Reading the interface of a minibinder against an N-acetyltransferase

The target is an N-acetyltransferase from Hyphomicrobiaceae, possibly one domain of a larger protein. Its site combines aromatic side chains on helices, several strands, and loops rich in serine and glycine.

Target sequence: MQTRKLGSTLIDICAYSEIAGNASAEIKIDEIFFEASSVQSFASEQARTDFRWLWMGRYLIEEPEHAFVALEDGDPEQLCGYLVGSLSDPAPRAEFSSLSYFQSFAAVTPQYPAHLHINIARDKRSQGIGERLIQRFVNHAQSYDSPGLHVVTGAGMRNVAFYQRLGFIERARVAKGGGYAVLLGRELSG

The starting design is an 84-residue helical minibinder: MDEFFDDLLDFLEDLLEDADDSADFSSLLFAMQQFVLENPDDDEIARRLYGSVEDIVFDLIIAYLGDTDFEEIAEKYYREFIRR

Backbone model:
Amino acid sequence: MQTRKLGSTLIDICAYSEIAGNASAEIKIDEIFFEASSVQSFASEQARTDFRWLWMGRYLIEEPEHAFVALEDGDPEQLCGYLVGSLSDPAPRAEFSSLSYFQSFAAVTPQYPAHLHINIARDKRSQGIGERLIQRFVNHAQSYDSPGLHVVTGAGMRNVAFYQRLGFIERARVAKGGGYAVLLGRELSG
Amino acid sequence: MDEFFDDLLDFLEDLLEDADDSADFSSLLFAMQQFVLENPDDDEIARRLYGSVEDIVFDLIIAYLGDTDFEEIAEKYYREFIRR
């Protein structure tokens, strides 16, 4: 049983700027980022660096103001999740040309330009941390007068219901194999 | 069958079972890209699979939602990219 009871761990959602440059926190971010695979190490340091740049590093260097972290008990050494993102439409951006799914929805991403990437430490998943990171990013994007944000997923996946509870609505779909890729967009314009 | 493809099957099963509720297509794509890039044996094979990772992830989604065996997906990509 996990509860927020007597003396239990608190999770705080903070702007990345509050912990940027803290060596322990930066190590934890990398540990969470690379936790996705359990198999081997990269063939070269350059391959590792390029992969990190595509999914996380560029966001932290070029757009740190759009990044958020989850901390246990406010402790940067107990960082347990992060969200990076951008408020600009990824579809026309050359740095994302290797991720063709962004281009697949280019007809609608002008209305829902903001995007995000999120990672939660394996032992902290399914505890609502992802939802809290996303809600913080939504509030942040609203404060910048962003017209909307999007995620892409597969039609019928249970995460569709998760995003629908957060105000995302299916805006487009593209046939893939025997099913569909779907863009779920949340409007932020009032 | 190739040890790489046995590892691929195990990875595909774990990926969907361990995903956070917030996981989306980018989360699955990211994880599959990392798996492919950590192949120690052959950069050429890794590069070919990397170019098709988006298709692999969508096939994974279809298998997860239907009754298609993950082994069929792994063998499809083995035939298409390893045995060319």

Every structure and binding effect described here is computed rather than measured. Each variant makes changes to the running best, which at first is the starting design.

What does Q34Y/L65Y do? Binder Q34, in helix 2, hydrogen-bonds to the backbone of target F34 and touches S37 and F51. Binder L65, in helix 3, rests on target G156.

Prediction: The variant ranks worse and is dropped. Y34 reaches target V39 and F42 but loses the hydrogen bond, while Y65 moves to target M157 and R158. Binder Q33 also loses its packing against target F51 and W55. Disturbance of helix 2 may be the cost, though neither change is isolated.

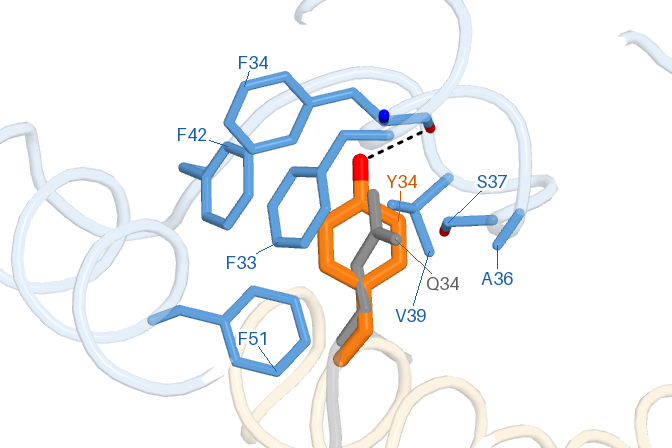
Q34Y, with the old side chain gray, the new one orange and target residues, including F34, S37 and F51, blue. Throughout, dashed lines are the polar contacts of just the one model drawn; the discussion ignores those that don't recur across predictions.

How does D18T fare? Binder D18, in helix 1, forms a salt bridge with target R122 and a backbone hydrogen bond to target R125.

Prediction: The change is predicted to be neutral and is not kept. T18 retains the backbone bond and touches R122. Binder D14 takes over the salt bridge, which may compensate.

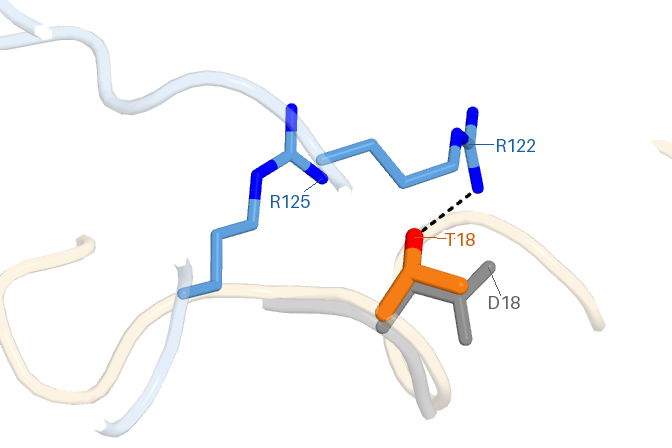
D18T beside target R122 and R125.

What follows from S26T/Q34T, both in helix 2? Binder S26 touches target W55 and hydrogen-bonds to H117, while binder Q34 bonds to the backbone of target F34.

Prediction: This is a far poorer predicted binder and is discarded. It cannot be placed reliably on the target, so its contacts are unknown. Branched threonine might crowd position 26 or lack glutamine's reach at 34.

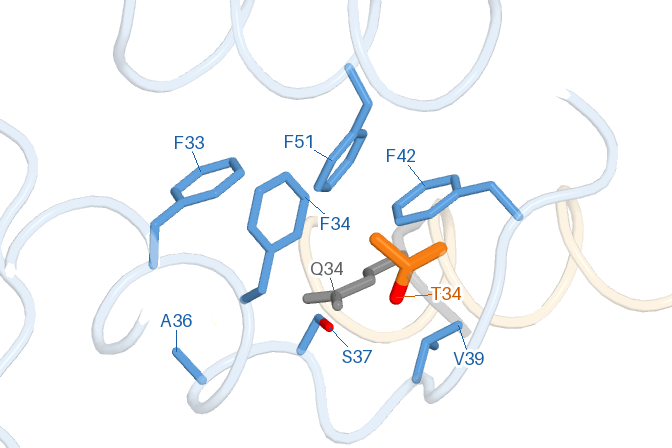
Q34T among target F34, S37, F42 and F51.

What is the effect of E54N/Y64W in helix 3? Binder E54 hydrogen-bonds to the side chain of target S100 and the backbones of S100 and Y101. Binder Y64 hydrogen-bonds to target R158.

Prediction: The pair is expected to hurt greatly, so the running best stands. N54 bonds to target S98 instead, W64 finds no lasting partner, and binder F25 loses target Y101. Losing the glutamate's hydrogen bonds is a plausible cause, but both changes may contribute.

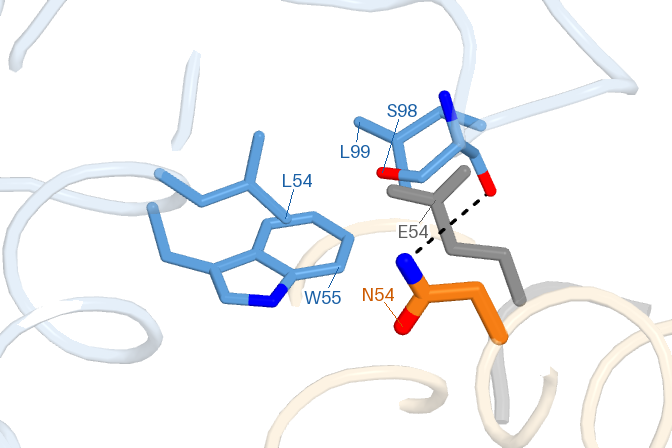
E54N near target W55, S98 and L99, with the old binder laid onto the new pose.

How does F11I compare? Binder F11, in helix 1, only grazes target A36.

Prediction: The variant is expected to be a weaker binder and is set aside. I11 brushes target S38, the binder shifts, and its L37 loses target F42 and F51. The ring may help position the binder, since its own target contact explains little.

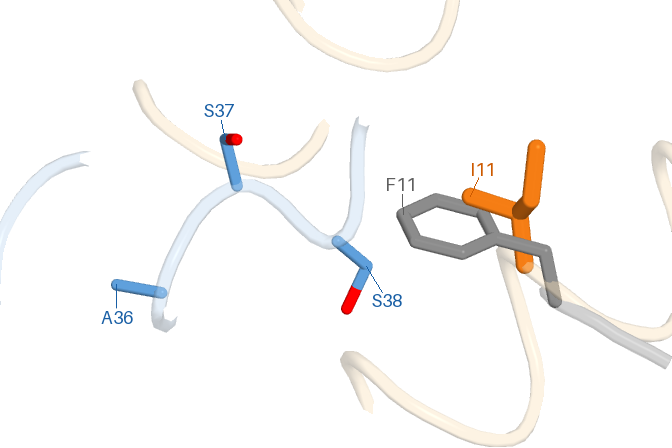
F11I beside target A36, S37 and S38.

What happens with F58W? Binder F58, in helix 3, lies against target K176 and A181.

Prediction: F58W ranks better and enters the running best. Tryptophan keeps both contacts and adds target V152 and T153. Its larger ring probably covers these strand residues more fully.

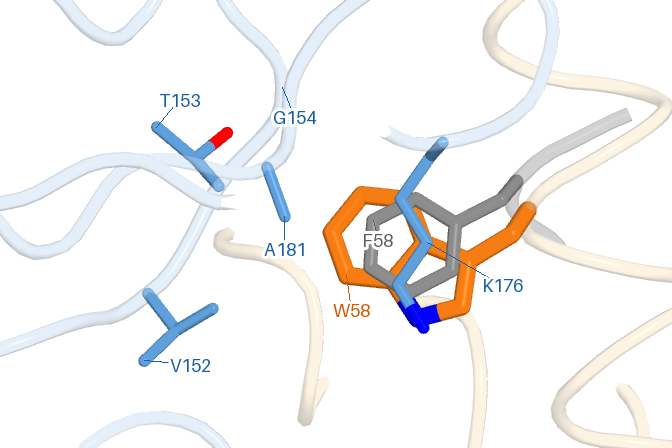
F58W with target V152, T153, K176 and A181.

Where does D18E/P40L rank? Binder D18 pairs with target R122, and binder P40, in the loop after helix 2, has marginal contact with target S41.

Prediction: It ranks far worse and is dropped. E18 keeps the salt bridge, but the binder shifts and its F25 loses a backbone-to-backbone hydrogen bond with target V152. L40 makes no stable contact. Proline's rigidity may have helped orient the helices, though this pair cannot establish that.

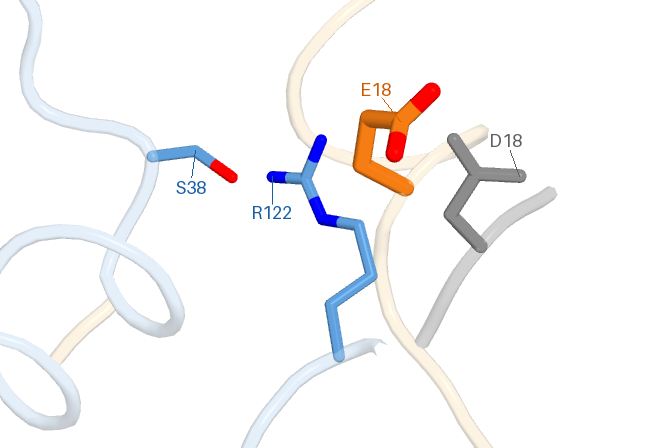
D18E with target S38 and R122.

What does S26W/S27I do in helix 2? Binder S26 contacts target W55 and H117, while binder S27 just reaches target I118.

Prediction: The pair is predicted to be strongly deleterious and is not kept. No dependable bound arrangement emerges. Two bulky side chains may simply not fit where the serines sit.

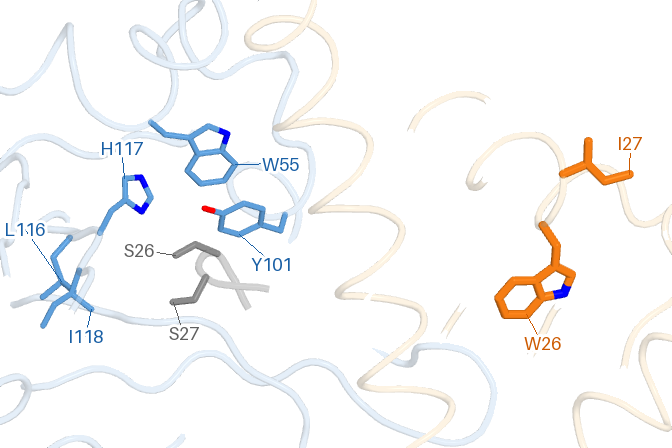
S26W/S27I laid onto the earlier design's pose, near target W55, Y101, H117 and I118.

How does E38Y fare? Binder E38, in helix 2, hydrogen-bonds to target S38 and touches S37, S41 and F42.

Prediction: It ranks about the same, and glutamate stays. Y38 lies against target Q40 and S41 without the old hydrogen bonds. New bonds from binder Q34 and L37 to the backbones of target F33 and A43 may offset the loss.

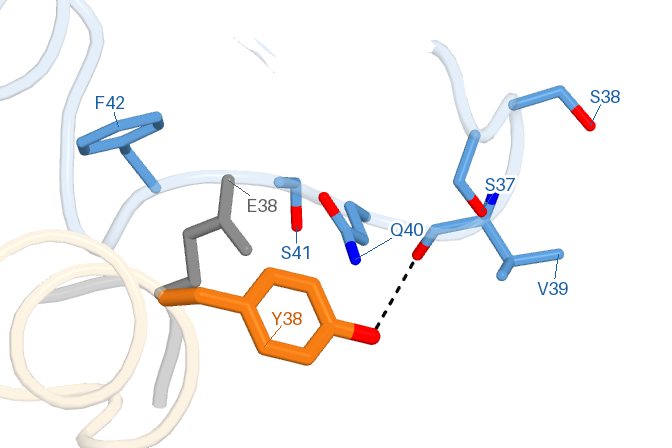
E38Y along target S37, S38, Q40, S41 and F42.

What comes of A23Q/D24M, in the loop before helix 2? The backbone of binder A23 hydrogen-bonds to target N159, and binder D24 sits against target V151.

Prediction: The variant is expected to be a much weaker binder and is discarded. Its position on the target is uncertain. This loop follows the target closely, so longer side chains may be hard to accommodate.

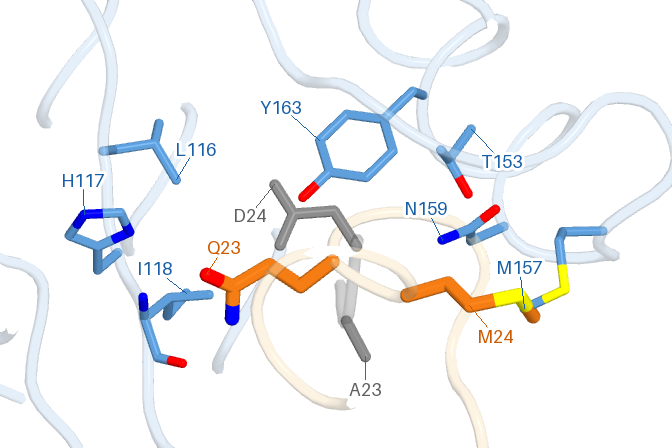
A23Q/D24M laid onto the earlier design's pose, near target H117, T153, N159 and Y163.

What is the effect of F30M/I62F? Binder F30, in helix 2, meets target F33, F51 and W55. Binder I62, in helix 3, touches target K176, G178 and G179.

Prediction: This is a better predicted binder, and both changes join F58W in the running best. M30 keeps the aromatic partners and adds target H117, while F62 spreads over target G154, K176, G177, G179 and Y180. Flexible methionine may settle among the rings, and flat phenylalanine may suit a glycine-rich surface, but neither can be credited alone.

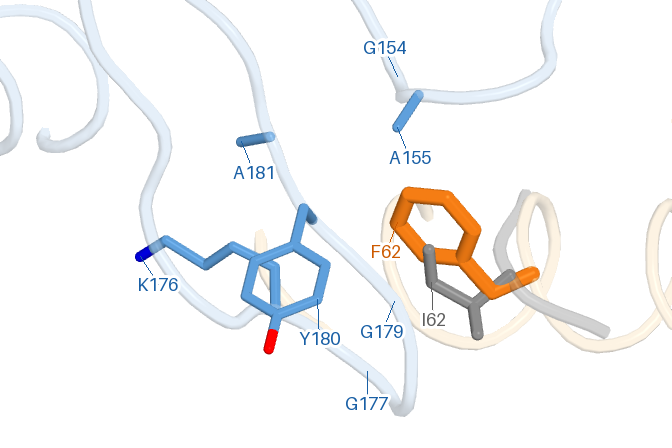
I62F with target G154, K176, G177, G179 and Y180.

How does Q33F compare? Binder Q33, in helix 2, lies against target F51 and W55 and hydrogen-bonds to W55.

Prediction: The change is expected to hurt severely and is rejected. The new phenylalanine has no consistent target contact, and binder S26 loses its packing on W55. Even beside aromatic rings, this position seems to favor a slender hydrogen-bonding side chain.

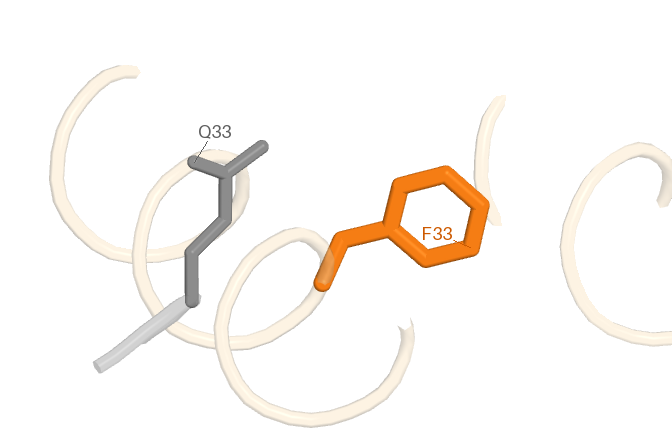
Q33F, with the old binder laid onto the new pose and no target residues drawn.

What happens with S26G? Binder S26 touches target W55 and hydrogen-bonds to target H117.

Prediction: Little difference is expected, and serine stays. Glycine only skims target W55, Y101 and V152, and binder M30 loses H117. The serine's hydrogen bond appears dispensable, suggesting that small size matters more here.

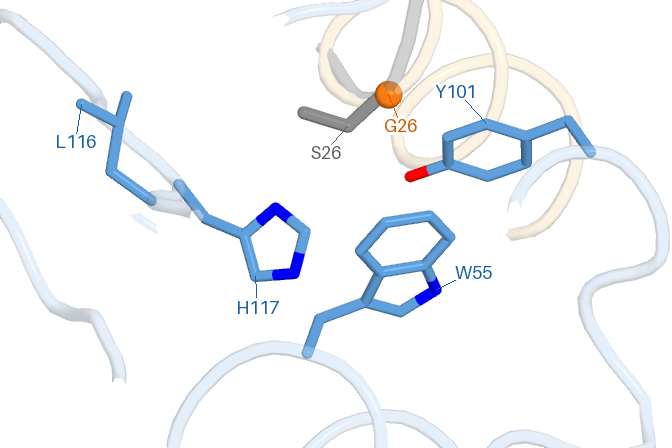
S26G with target W55, Y101, L116 and H117.

Where does F11E/W58K rank? Binder F11 now touches target A36 and S37, while binder W58 covers target V152, T153, K176 and A181.

Prediction: It ranks far worse and is dropped, with no trustworthy placement to inspect. Both changes trade a ring for a charge, probably sacrificing packing, and lysine may also be repelled by target K176.

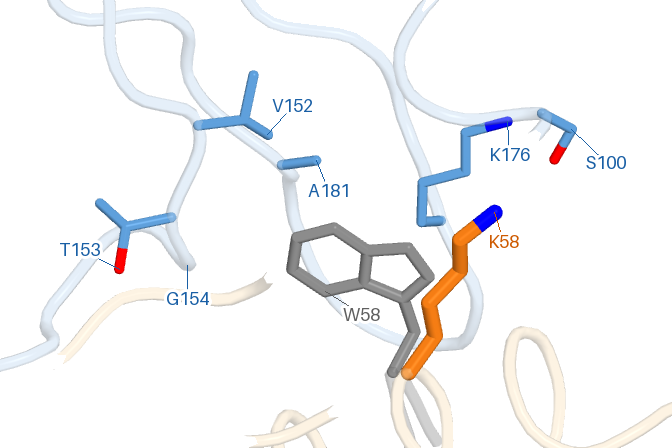
W58K near target V152, T153, K176 and A181.

What does S22T do? Binder S22, in the loop before helix 2, touches target I118, G130 and F162, and its backbone hydrogen-bonds to target Y163.

Prediction: S22T is predicted to be neutral and is not carried forward. Threonine keeps those contacts and adds target I134, but binder D20 and D24 lose target I120 and V151, respectively. The gain and losses may cancel.

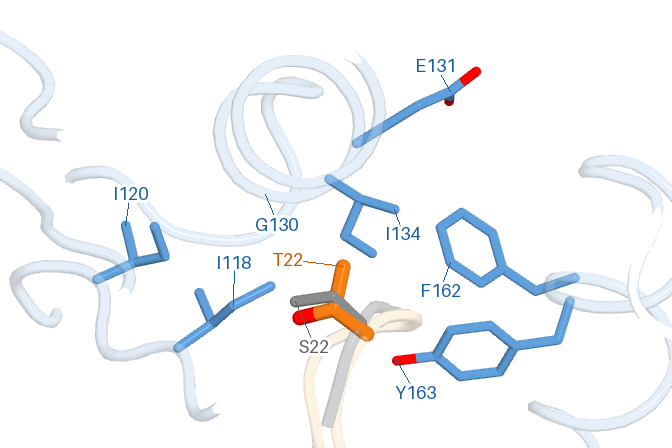
S22T among target I118, G130, I134, F162 and Y163.

How does D18E/A31R fare? Binder D18 now bonds through its backbone to target R125, and binder A31, in helix 2, grazes target A36.

Prediction: The variant ranks about level with the running best, which stands. E18 forms a salt bridge with target R122. R31 forms one with target E35 and bonds to the backbones of I32 and F33, but lies near the like-charged target R125. That repulsion and binder F11's lost contacts may offset the gains. Tolerance of D18E here points toward P40L as the earlier problem.

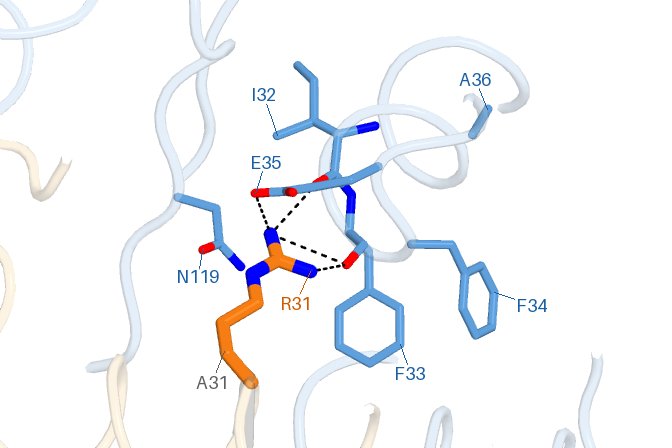
A31R beside target I32, F33, E35 and A36.

What follows from S26G/R79K? Binder S26 contacts target W55 and H117, whereas binder R79, in helix 4, has no regular target partner.

Prediction: This is a comparable predicted binder, and neither change is kept. G26 brushes target W55 and Y101, binder M30 again loses H117, and K79 remains unengaged. The resemblance to S26G alone suggests that R79K matters little.

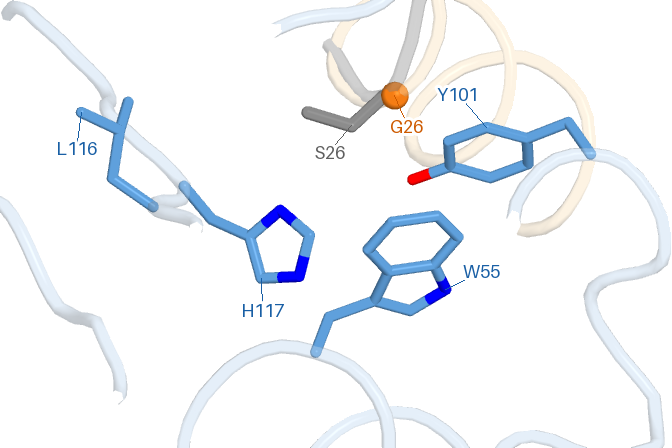
S26G near target W55, Y101, L116 and H117.

What is the effect of M30L? Binder M30 sits among target F33, F51, W55 and H117.

Prediction: It is expected neither to help nor to hurt, so methionine remains. Leucine keeps the aromatic partners but loses H117, and binder L37 loses its backbone bond to target A43. Either hydrophobic side chain appears to fill this space adequately.

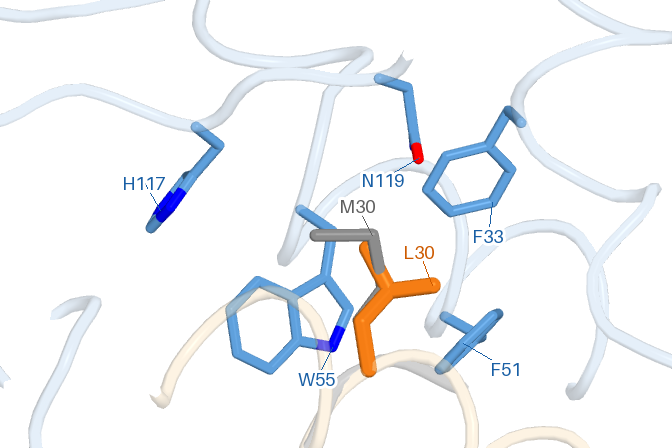
M30L among target F33, F51, W55 and H117.

The overall best design carries F30M/W58 in place of the original phenylalanines, together with phenylalanine at 62, that is, F30M/F58W/I62F. It ranks far better than the start, and its interface is predicted with confidence.

Final sequence: MDEFFDDLLDFLEDLLEDADDSADFSSLLMAMQQFVLENPDDDEIARRLYGSVEDIVWDLIFAYLGDTDFEEIAEKYYREFIRR

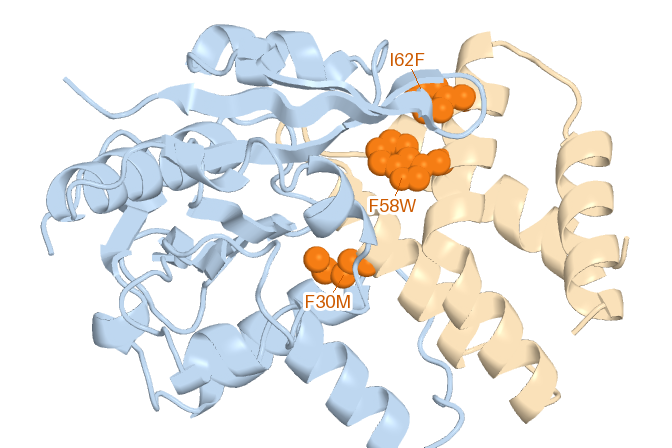
The final complex, with the target pale blue, the binder pale orange and side chains that differ from the start as orange spheres.

Against this target, the predictions favor broad aromatic side chains on binder helix 3. W58, over target V152, T153, K176 and A181, has the clearest support, while F62 on the glycine-rich surface is supported only together with M30. On helix 2, they favor methionine or leucine at 30 against target F33, F51 and W55, and a small serine or glycine at 26.

They also favor keeping the binder's polar anchors: Q33 at target W55 and, on evidence from paired changes, Q34 at the target F34 backbone and E54 at target S100 and Y101. Binder positions 22 to 25 supply backbone hydrogen bonds that seem worth preserving, and F11 and perhaps P40 appear to steady the arrangement. Positions 18, 22, 31, 38 and 79 allow some variation without predicted gain. The predictions argue against phenylalanine at 33 and isoleucine at 11 and, less directly, against added bulk at 23 and 24 or 26 and 27, and charges in place of the rings at 11 and 58.